The starting design was a 66-residue helical minibinder, set against a Rieske 2Fe-2S domain-containing protein from Streptomyces.

Target sequence: MSSEYTRERKRHVVFALDELAPGTSRVAELGRRRILVVRDENGALHALSNLCPHQGGPLSGGSVERMWEADRPGEHRRSASRTVAVCPWHNFETDVSTGCSVWEPRPLRAATYRAEVEDGDVVVYV

Starting binder: GYEEEIKFYLRRIIELVEKFDPNDEIVIKGFDLVIEFIKNEKDPKQIARYLKFQAVMFQKYLEEQQ

This is the structural model for those sequences.
């Protein structure tokens, strides 16, 4: 809460930005952790646990896609801003920015991490 | 692969639609959109994904009326 107390995360350079096309993802192995790094279709970076919050499937084996959204039946659109990781095991969808499950009656959450571009490299703080 | 998931969510949508006023214009258009998507999409993974999404939309709309 107070600005006097900050939690330090370790900085990891994981790969060059040009190795990660927009609309794709790549796993980074940081010690024993596997982190899914996503570059969304707008070019923004996201990082989350590679373990699907449903039953632990590898998100890196699936796809990243724009989230379906609507306010009501009779419409649908692909979100301009929200991207989901779609798990290859059961089609379970996780919002890559929040780690929250979508379209599920019981909410589940994957751990998320800060990801940035520094000097042309993707950097993740874990 | 996804046949059972598709059957499940399509059945769920049909059951939800039956609970609305049959003249509800939003529900009529919503179901037409679901049928049109199924007819045009060739990837069963995407059909299953879409049907889950739409089932939630119908469920939320029903809850708003109660």
């Amino acid at each position: 809460m107070s600005s006097e107390y900050t939690r330090e995360r370790k900085r990891h350079v994981v790969f060059a930005l040009d190795e990660l096309a927009p609309g794709t993802s790549r796993v980074a192995e940081l010690g024993r952790r596997r982190i899914l790094v996503v570059r969304d279709e707008n070019g923004a970076l996201h990082a989350l646990s590679n373990l699907c919050p449903h039953q632990g499937g590898p998100l890196s084996g699936g796809s990243v896609e724009r989230m379906w959204e609507a306010d009501r039946p009779g419409e649908h659109r692909r979100s301009a801003s929200r991207t989901v990781a779609v798990c290859p095991w059961h089609n379970f969808e996780t919002d890559v920015s929040t780690g929250c499950s979508v379209w599920e009656p019981r909410p589940l959450r994957a751990a998320t991490y800060r990801a940035e571009v520094e000097d042309g490299d993707v950097v993740v703080y874990v | 692969g996804y046949e059972e998931e598709i059957k499940f969510y399509l059945r769920r949508i049909i059951e939800l639609v039956e609970k609305f006023d049959p003249n509800d214009e939003i529900v009529i258009k919503g179901f037409d959109l679901v049928i049109e998507f199924i007819k045009n999409e060739k990837d069963p993974k995407q059909i299953a994904r879409y049907l889950k999404f739409q089932a939630v939309m119908f469920q939320k709309y029903l809850e708003e009326q109660q």

The binder's third helix made most of the contacts, running from the target's Glu65, Asn91 and Glu93, past Trp68 and Trp103, to a loop around Pro73. Its second helix also leaned on that loop. Every structure and binding effect here was computed, not measured. Each step modified the best design so far, called the parent.

## Step 1: Q46E/F53V

The binder's Gln46 hydrogen-bonded to target Glu65, while its Phe53 lay against target Trp68, Glu69, Ala70, His76 and Trp103. The variant was predicted to bind about as well as the parent, which stayed.

Glu46 put like charges together, and Val53 reached only Trp103. The contacts do not explain why this cost so little.

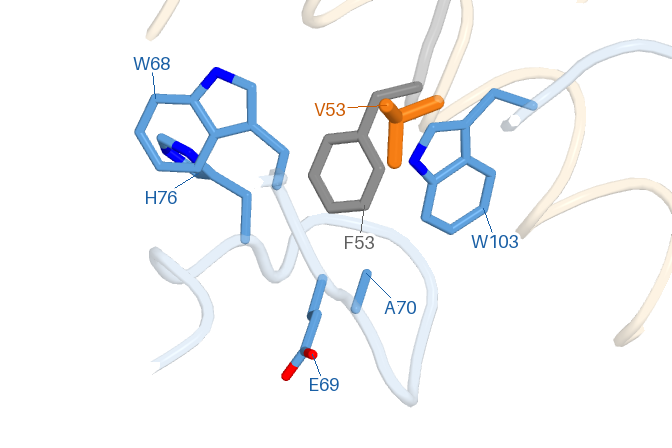
F53V near target Trp68, His76 and Trp103, with the old side chain gray, the new one orange and target residues blue. Each close-up shows one of several predicted models, with close polar atoms joined by dashes; the text goes by what most predictions agree on, which may be fewer bonds.

## Step 2: E25K

Glu25, on the binder's second helix, had no steady target contact. The computed call was flat, and the swap was dropped.

Lys25 found no partner either, which probably explains why reversing the charge mattered little.

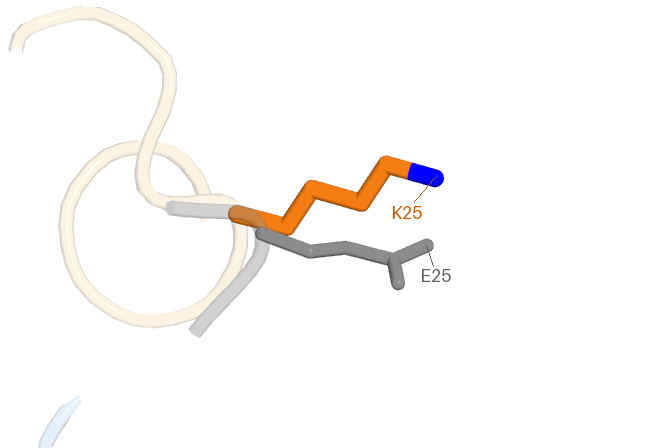
E25K, with no target residue close enough to draw.

## Step 3: I26A/R49E/V56F

Binder Ile26 touched target Arg72 and Pro73, Arg49 formed salt bridges with target Glu65 and Glu93, and Val56 met target Trp103. These swaps left predicted affinity essentially unchanged, so the parent stood.

Ala26 kept only Arg72, Phe56 stayed on Trp103, and Glu49 faced two like charges. Binder Lys45 picked up a salt bridge to Glu65, perhaps compensating.

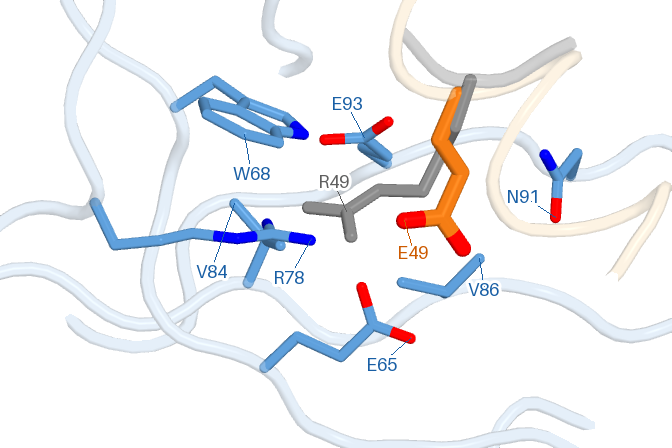
R49E near target Glu65, Val86, Asn91 and Glu93.

## Step 4: R49P/Q54L/Y61F

Besides the salt-bridging Arg49, this step changed binder Gln54, which grazed the target's Pro73 loop, and Tyr61, which rested on Pro73 itself. The variant ranked far below the parent for predicted binding and was discarded.

No reliable pose emerged. Proline can disrupt a helix, but the blame cannot be assigned to a single swap.

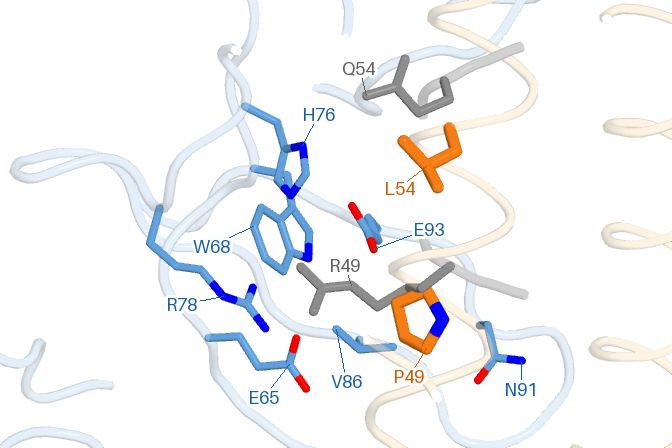
R49P and Q54L, with target Glu65, Trp68, His76 and Glu93.

## Step 5: I26V

Binder Ile26 sat against target Arg72 and Pro73. Modelled binding went up, and this variant became the parent.

Val26 kept both contacts with one carbon fewer. It may fit the loop more comfortably, though no new contact accounts for the gain.

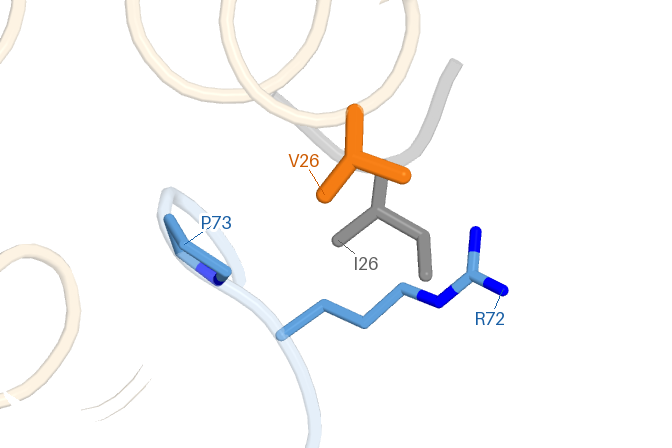
I26V beside target Arg72 and Pro73.

## Step 6: K45E/A48V/R49Q

Binder Lys45 made a backbone hydrogen bond with target Asn91, Ala48 skimmed that residue, and Arg49 bridged target Glu65 and Glu93. Predicted binding was likely on a par with the parent's, and nothing was kept.

Glu45 only brushed the surface, Val48 met Asn91, and Gln49 retained just target Val86. As in step 3, Arg49's salt bridges looked dispensable, at least alongside other swaps.

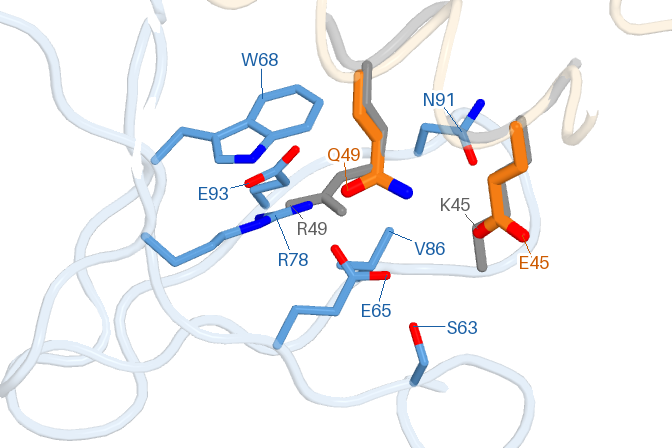
R49Q and K45E near target Glu65, Val86, Asn91 and Glu93.

## Step 7: F37W

Binder Phe37 touched target Trp68 and His76. The variant was modelled as an equally effective binder and was set aside.

Trp37 contacted only His76, so the larger ring apparently found nothing extra to grip.

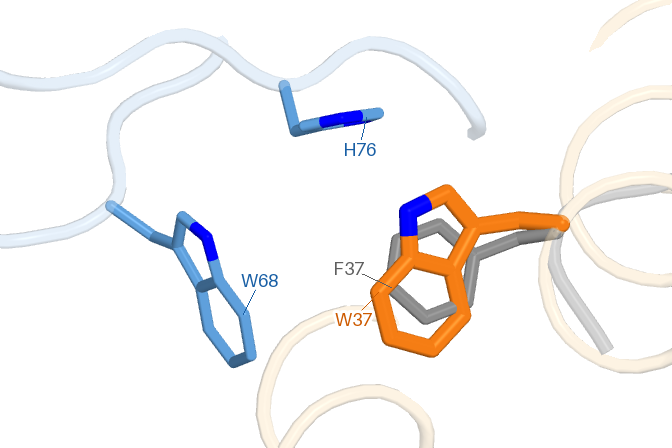
F37W beside target Trp68 and His76.

## Step 8: Y2Q

Tyr2, on the binder's first helix, leaned on target Asn91. The prediction came back level, leaving the parent in place.

Gln2 hydrogen-bonded to Asn91, but binder Lys45 and Gln46 each lost a hydrogen bond, possibly cancelling any benefit.

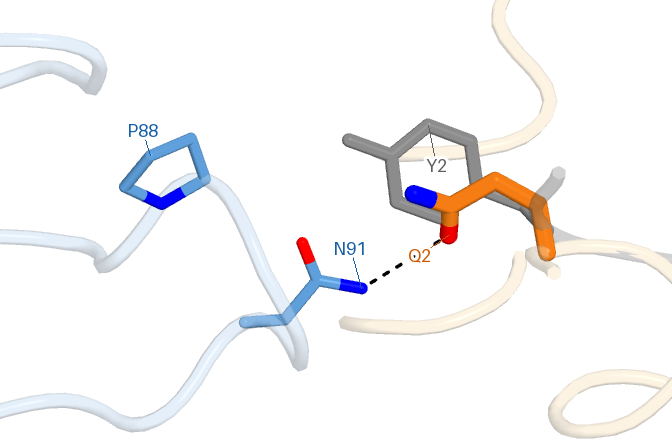
Y2Q near target Pro88 and Asn91.

## Step 9: K45R

Binder Lys45 touched target Asn91 and shared a backbone hydrogen bond with it. Introducing arginine made no real difference to computed affinity, and it was not retained.

Arg45 kept that bond, added another to target Ser63 and formed a salt bridge with target Glu65. Such polar contacts may barely repay the cost of shedding water.

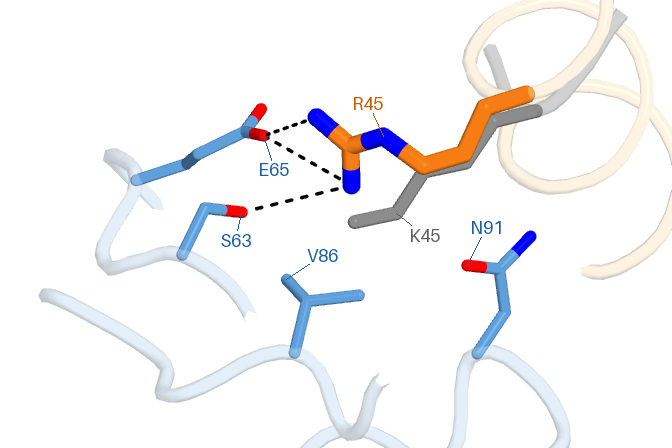
K45R near target Ser63, Glu65 and Asn91.

## Step 10: L33G/Q46I

Binder Leu33 rested on target Gly74, and Gln46 hydrogen-bonded to target Glu65. The pair ranked above the parent for predicted binding and was carried forward.

Gly33 hardly reached the target, while Ile46 settled against target Trp68. A hydrophobic side chain against that ring is a plausible source of the gain, though neither swap was tested alone.

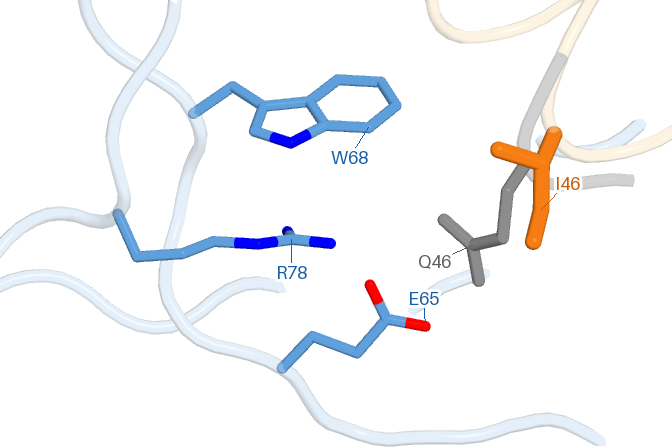
Q46I near target Glu65, Trp68 and Arg78.

## Step 11: G33L/V34T/A48E

Binder Gly33 and Val34 grazed target Gly74, as Ala48 did target Asn91. Computed binding rose, making this the new parent.

Leu33 regained its Gly74 contact, Thr34 stayed marginal, and Glu48 hydrogen-bonded to Asn91. Binder Tyr50 also recovered a hydrogen bond to the Gly74 backbone. Any of these could have helped, and leucine's return suggests that glycine had not been essential to the previous gain.

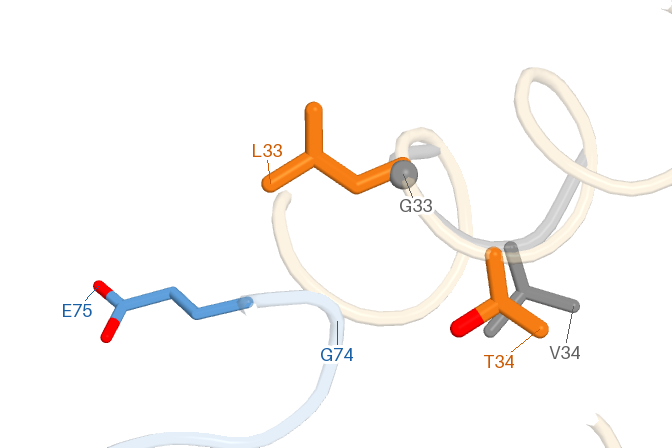
G33L and V34T beside target Gly74 and Glu75.

## Step 12: Q54L

In this parent, binder Gln54 hydrogen-bonded to the backbone of target Gly74 and Glu75. Predicted binding was far poorer than the parent's, and the swap was rejected.

Leu54 touched target Pro73, but its side chain cannot hydrogen-bond. Extra packing elsewhere did not compensate, suggesting that this loop needs a polar partner for its backbone. The same swap may have contributed to step 4's result.

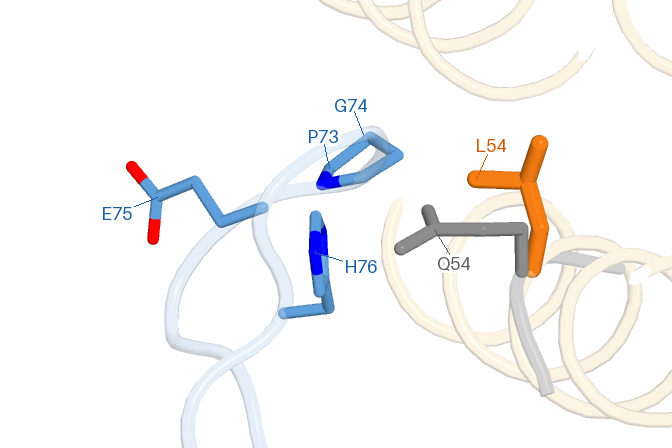
Q54L against target Pro73, Gly74, Glu75 and His76.

## Step 13: V26D/F53R

Binder Val26 touched target Arg72, and Phe53 nestled among target Trp68, Glu69, His76 and Trp103. The variant was predicted to be a much weaker binder and went no further.

Asp26 formed a salt bridge with Arg72, and Arg53 formed one with target Glu93 while losing Glu69 and His76. Placing charges where hydrophobic side chains had packed probably cost more than the bridges returned.

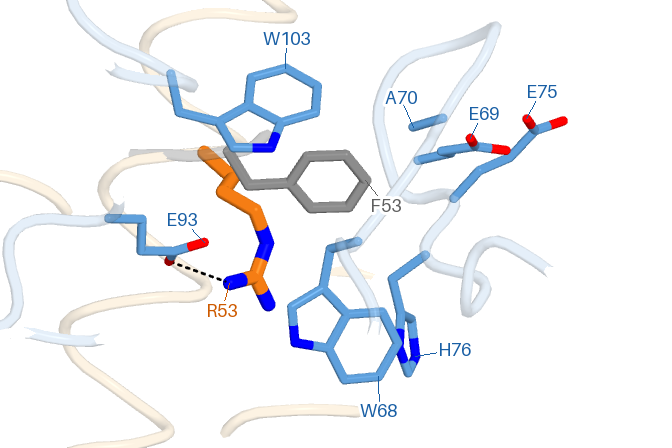
F53R near target Trp68, His76, Glu93 and Trp103.

## Step 14: F53K

Here binder Phe53 alone was changed, in the same largely aromatic pocket. The computed call was down, so phenylalanine stayed.

Like arginine, Lys53 kept both target tryptophans and reached Glu93, but lost Glu69 and His76. Since valine was tolerated in step 1, albeit with another swap, the likelier problem was charge in the pocket rather than the missing ring.

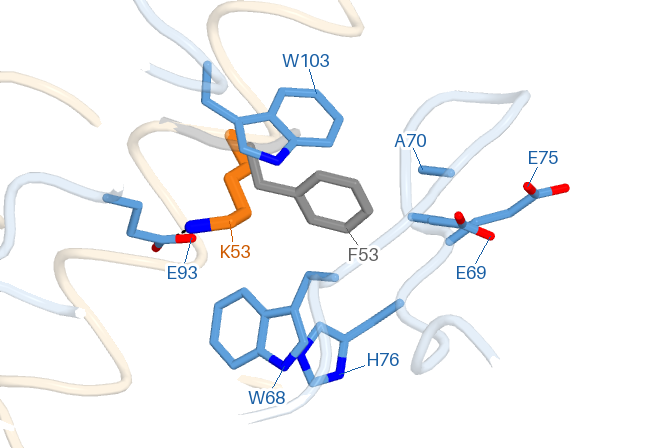
F53K near target Trp68, His76, Glu93 and Trp103.

## Step 15: K45E/K52E/M57I

Binder Lys45 had its backbone hydrogen bond with target Asn91, Lys52 touched target Trp103 and salt-bridged to Glu104, and Met57 met target Ala70. The swaps sharply decreased predicted affinity and were abandoned.

The pose shifted, and none of the new residues held a steady contact. K45E had been tolerated in step 6, so suspicion falls more on Glu52 being repelled by Glu104, or on the shorter, branched Ile57.

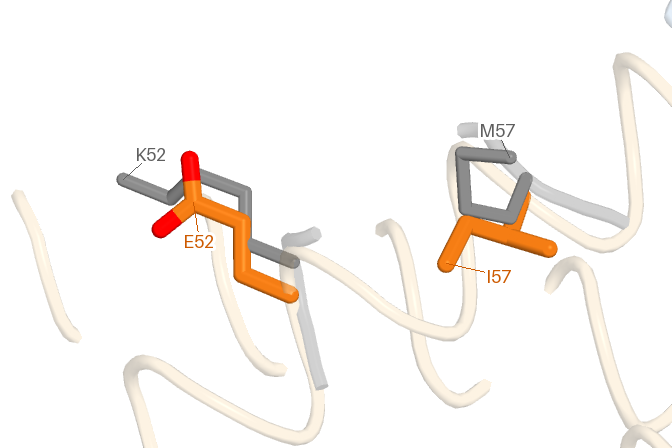
M57I and K52E, with the old binder laid onto the new pose and no target residue close enough to draw.

## Step 16: G30Y/Q54K

Binder Gly30 skimmed target Pro73 and Gly74, while Gln54 bonded to the backbone of target Gly74 and Glu75. The variant ranked far lower for modelled binding, and the parent remained.

Tyr30 lay on Pro73, and Lys54 hydrogen-bonded to that residue's backbone instead. Losing glutamine's bonds echoes step 12, although the bulky tyrosine may share the blame.

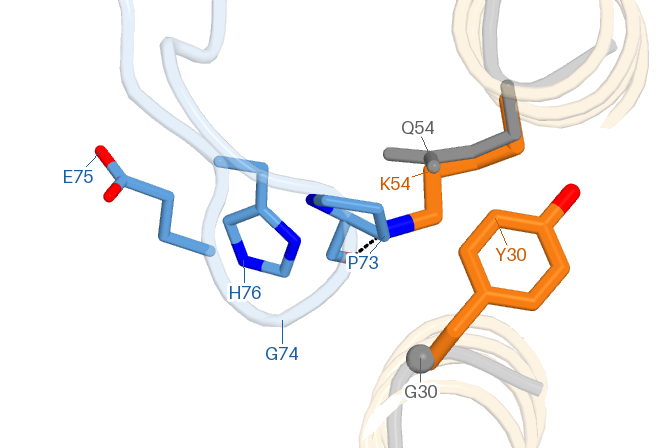
Q54K and G30Y beside target Pro73, Gly74 and Glu75.

## The resulting design

The best design came from step 11 and differed from the start by I26V/V34T/Q46I/A48E. It was predicted to bind far better than the starting design, with a confidently modelled interface.

Final binder: GYEEEIKFYLRRIIELVEKFDPNDEVVIKGFDLTIEFIKNEKDPKIIERYLKFQAVMFQKYLEEQQ

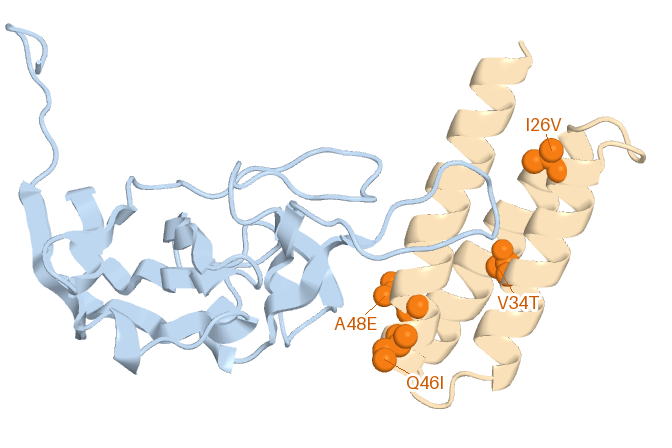
The whole final complex, with the target pale blue, the binder pale orange and side chains that differ from the start as orange spheres.

## What this target wants

The predictions favor a third helix that combines hydrophobic packing with well-placed hydrogen bonds. The clearest preferences are glutamine at binder position 54, bonding to the backbone of target Gly74 and Glu75, and an uncharged, hydrophobic residue such as phenylalanine at 53, between target Trp68 and Trp103. Valine at 26 suits the target's Arg72 loop.

With less certainty, they favor binder Ile46 on target Trp68, Glu48 by target Asn91, Lys52 opposite target Glu104 and Met57 on target Ala70. Binder Tyr50, never varied, adds both packing and a hydrogen bond, while positions 2, 25, 37 and 45 looked forgiving.

The predictions argue against replacing binder Gln54, putting a positive charge at 53 and, more tentatively, using proline at 49. Salt bridges were a poor guide: several were added or removed with no predicted change in binding, and none rescued a charge in the aromatic pocket.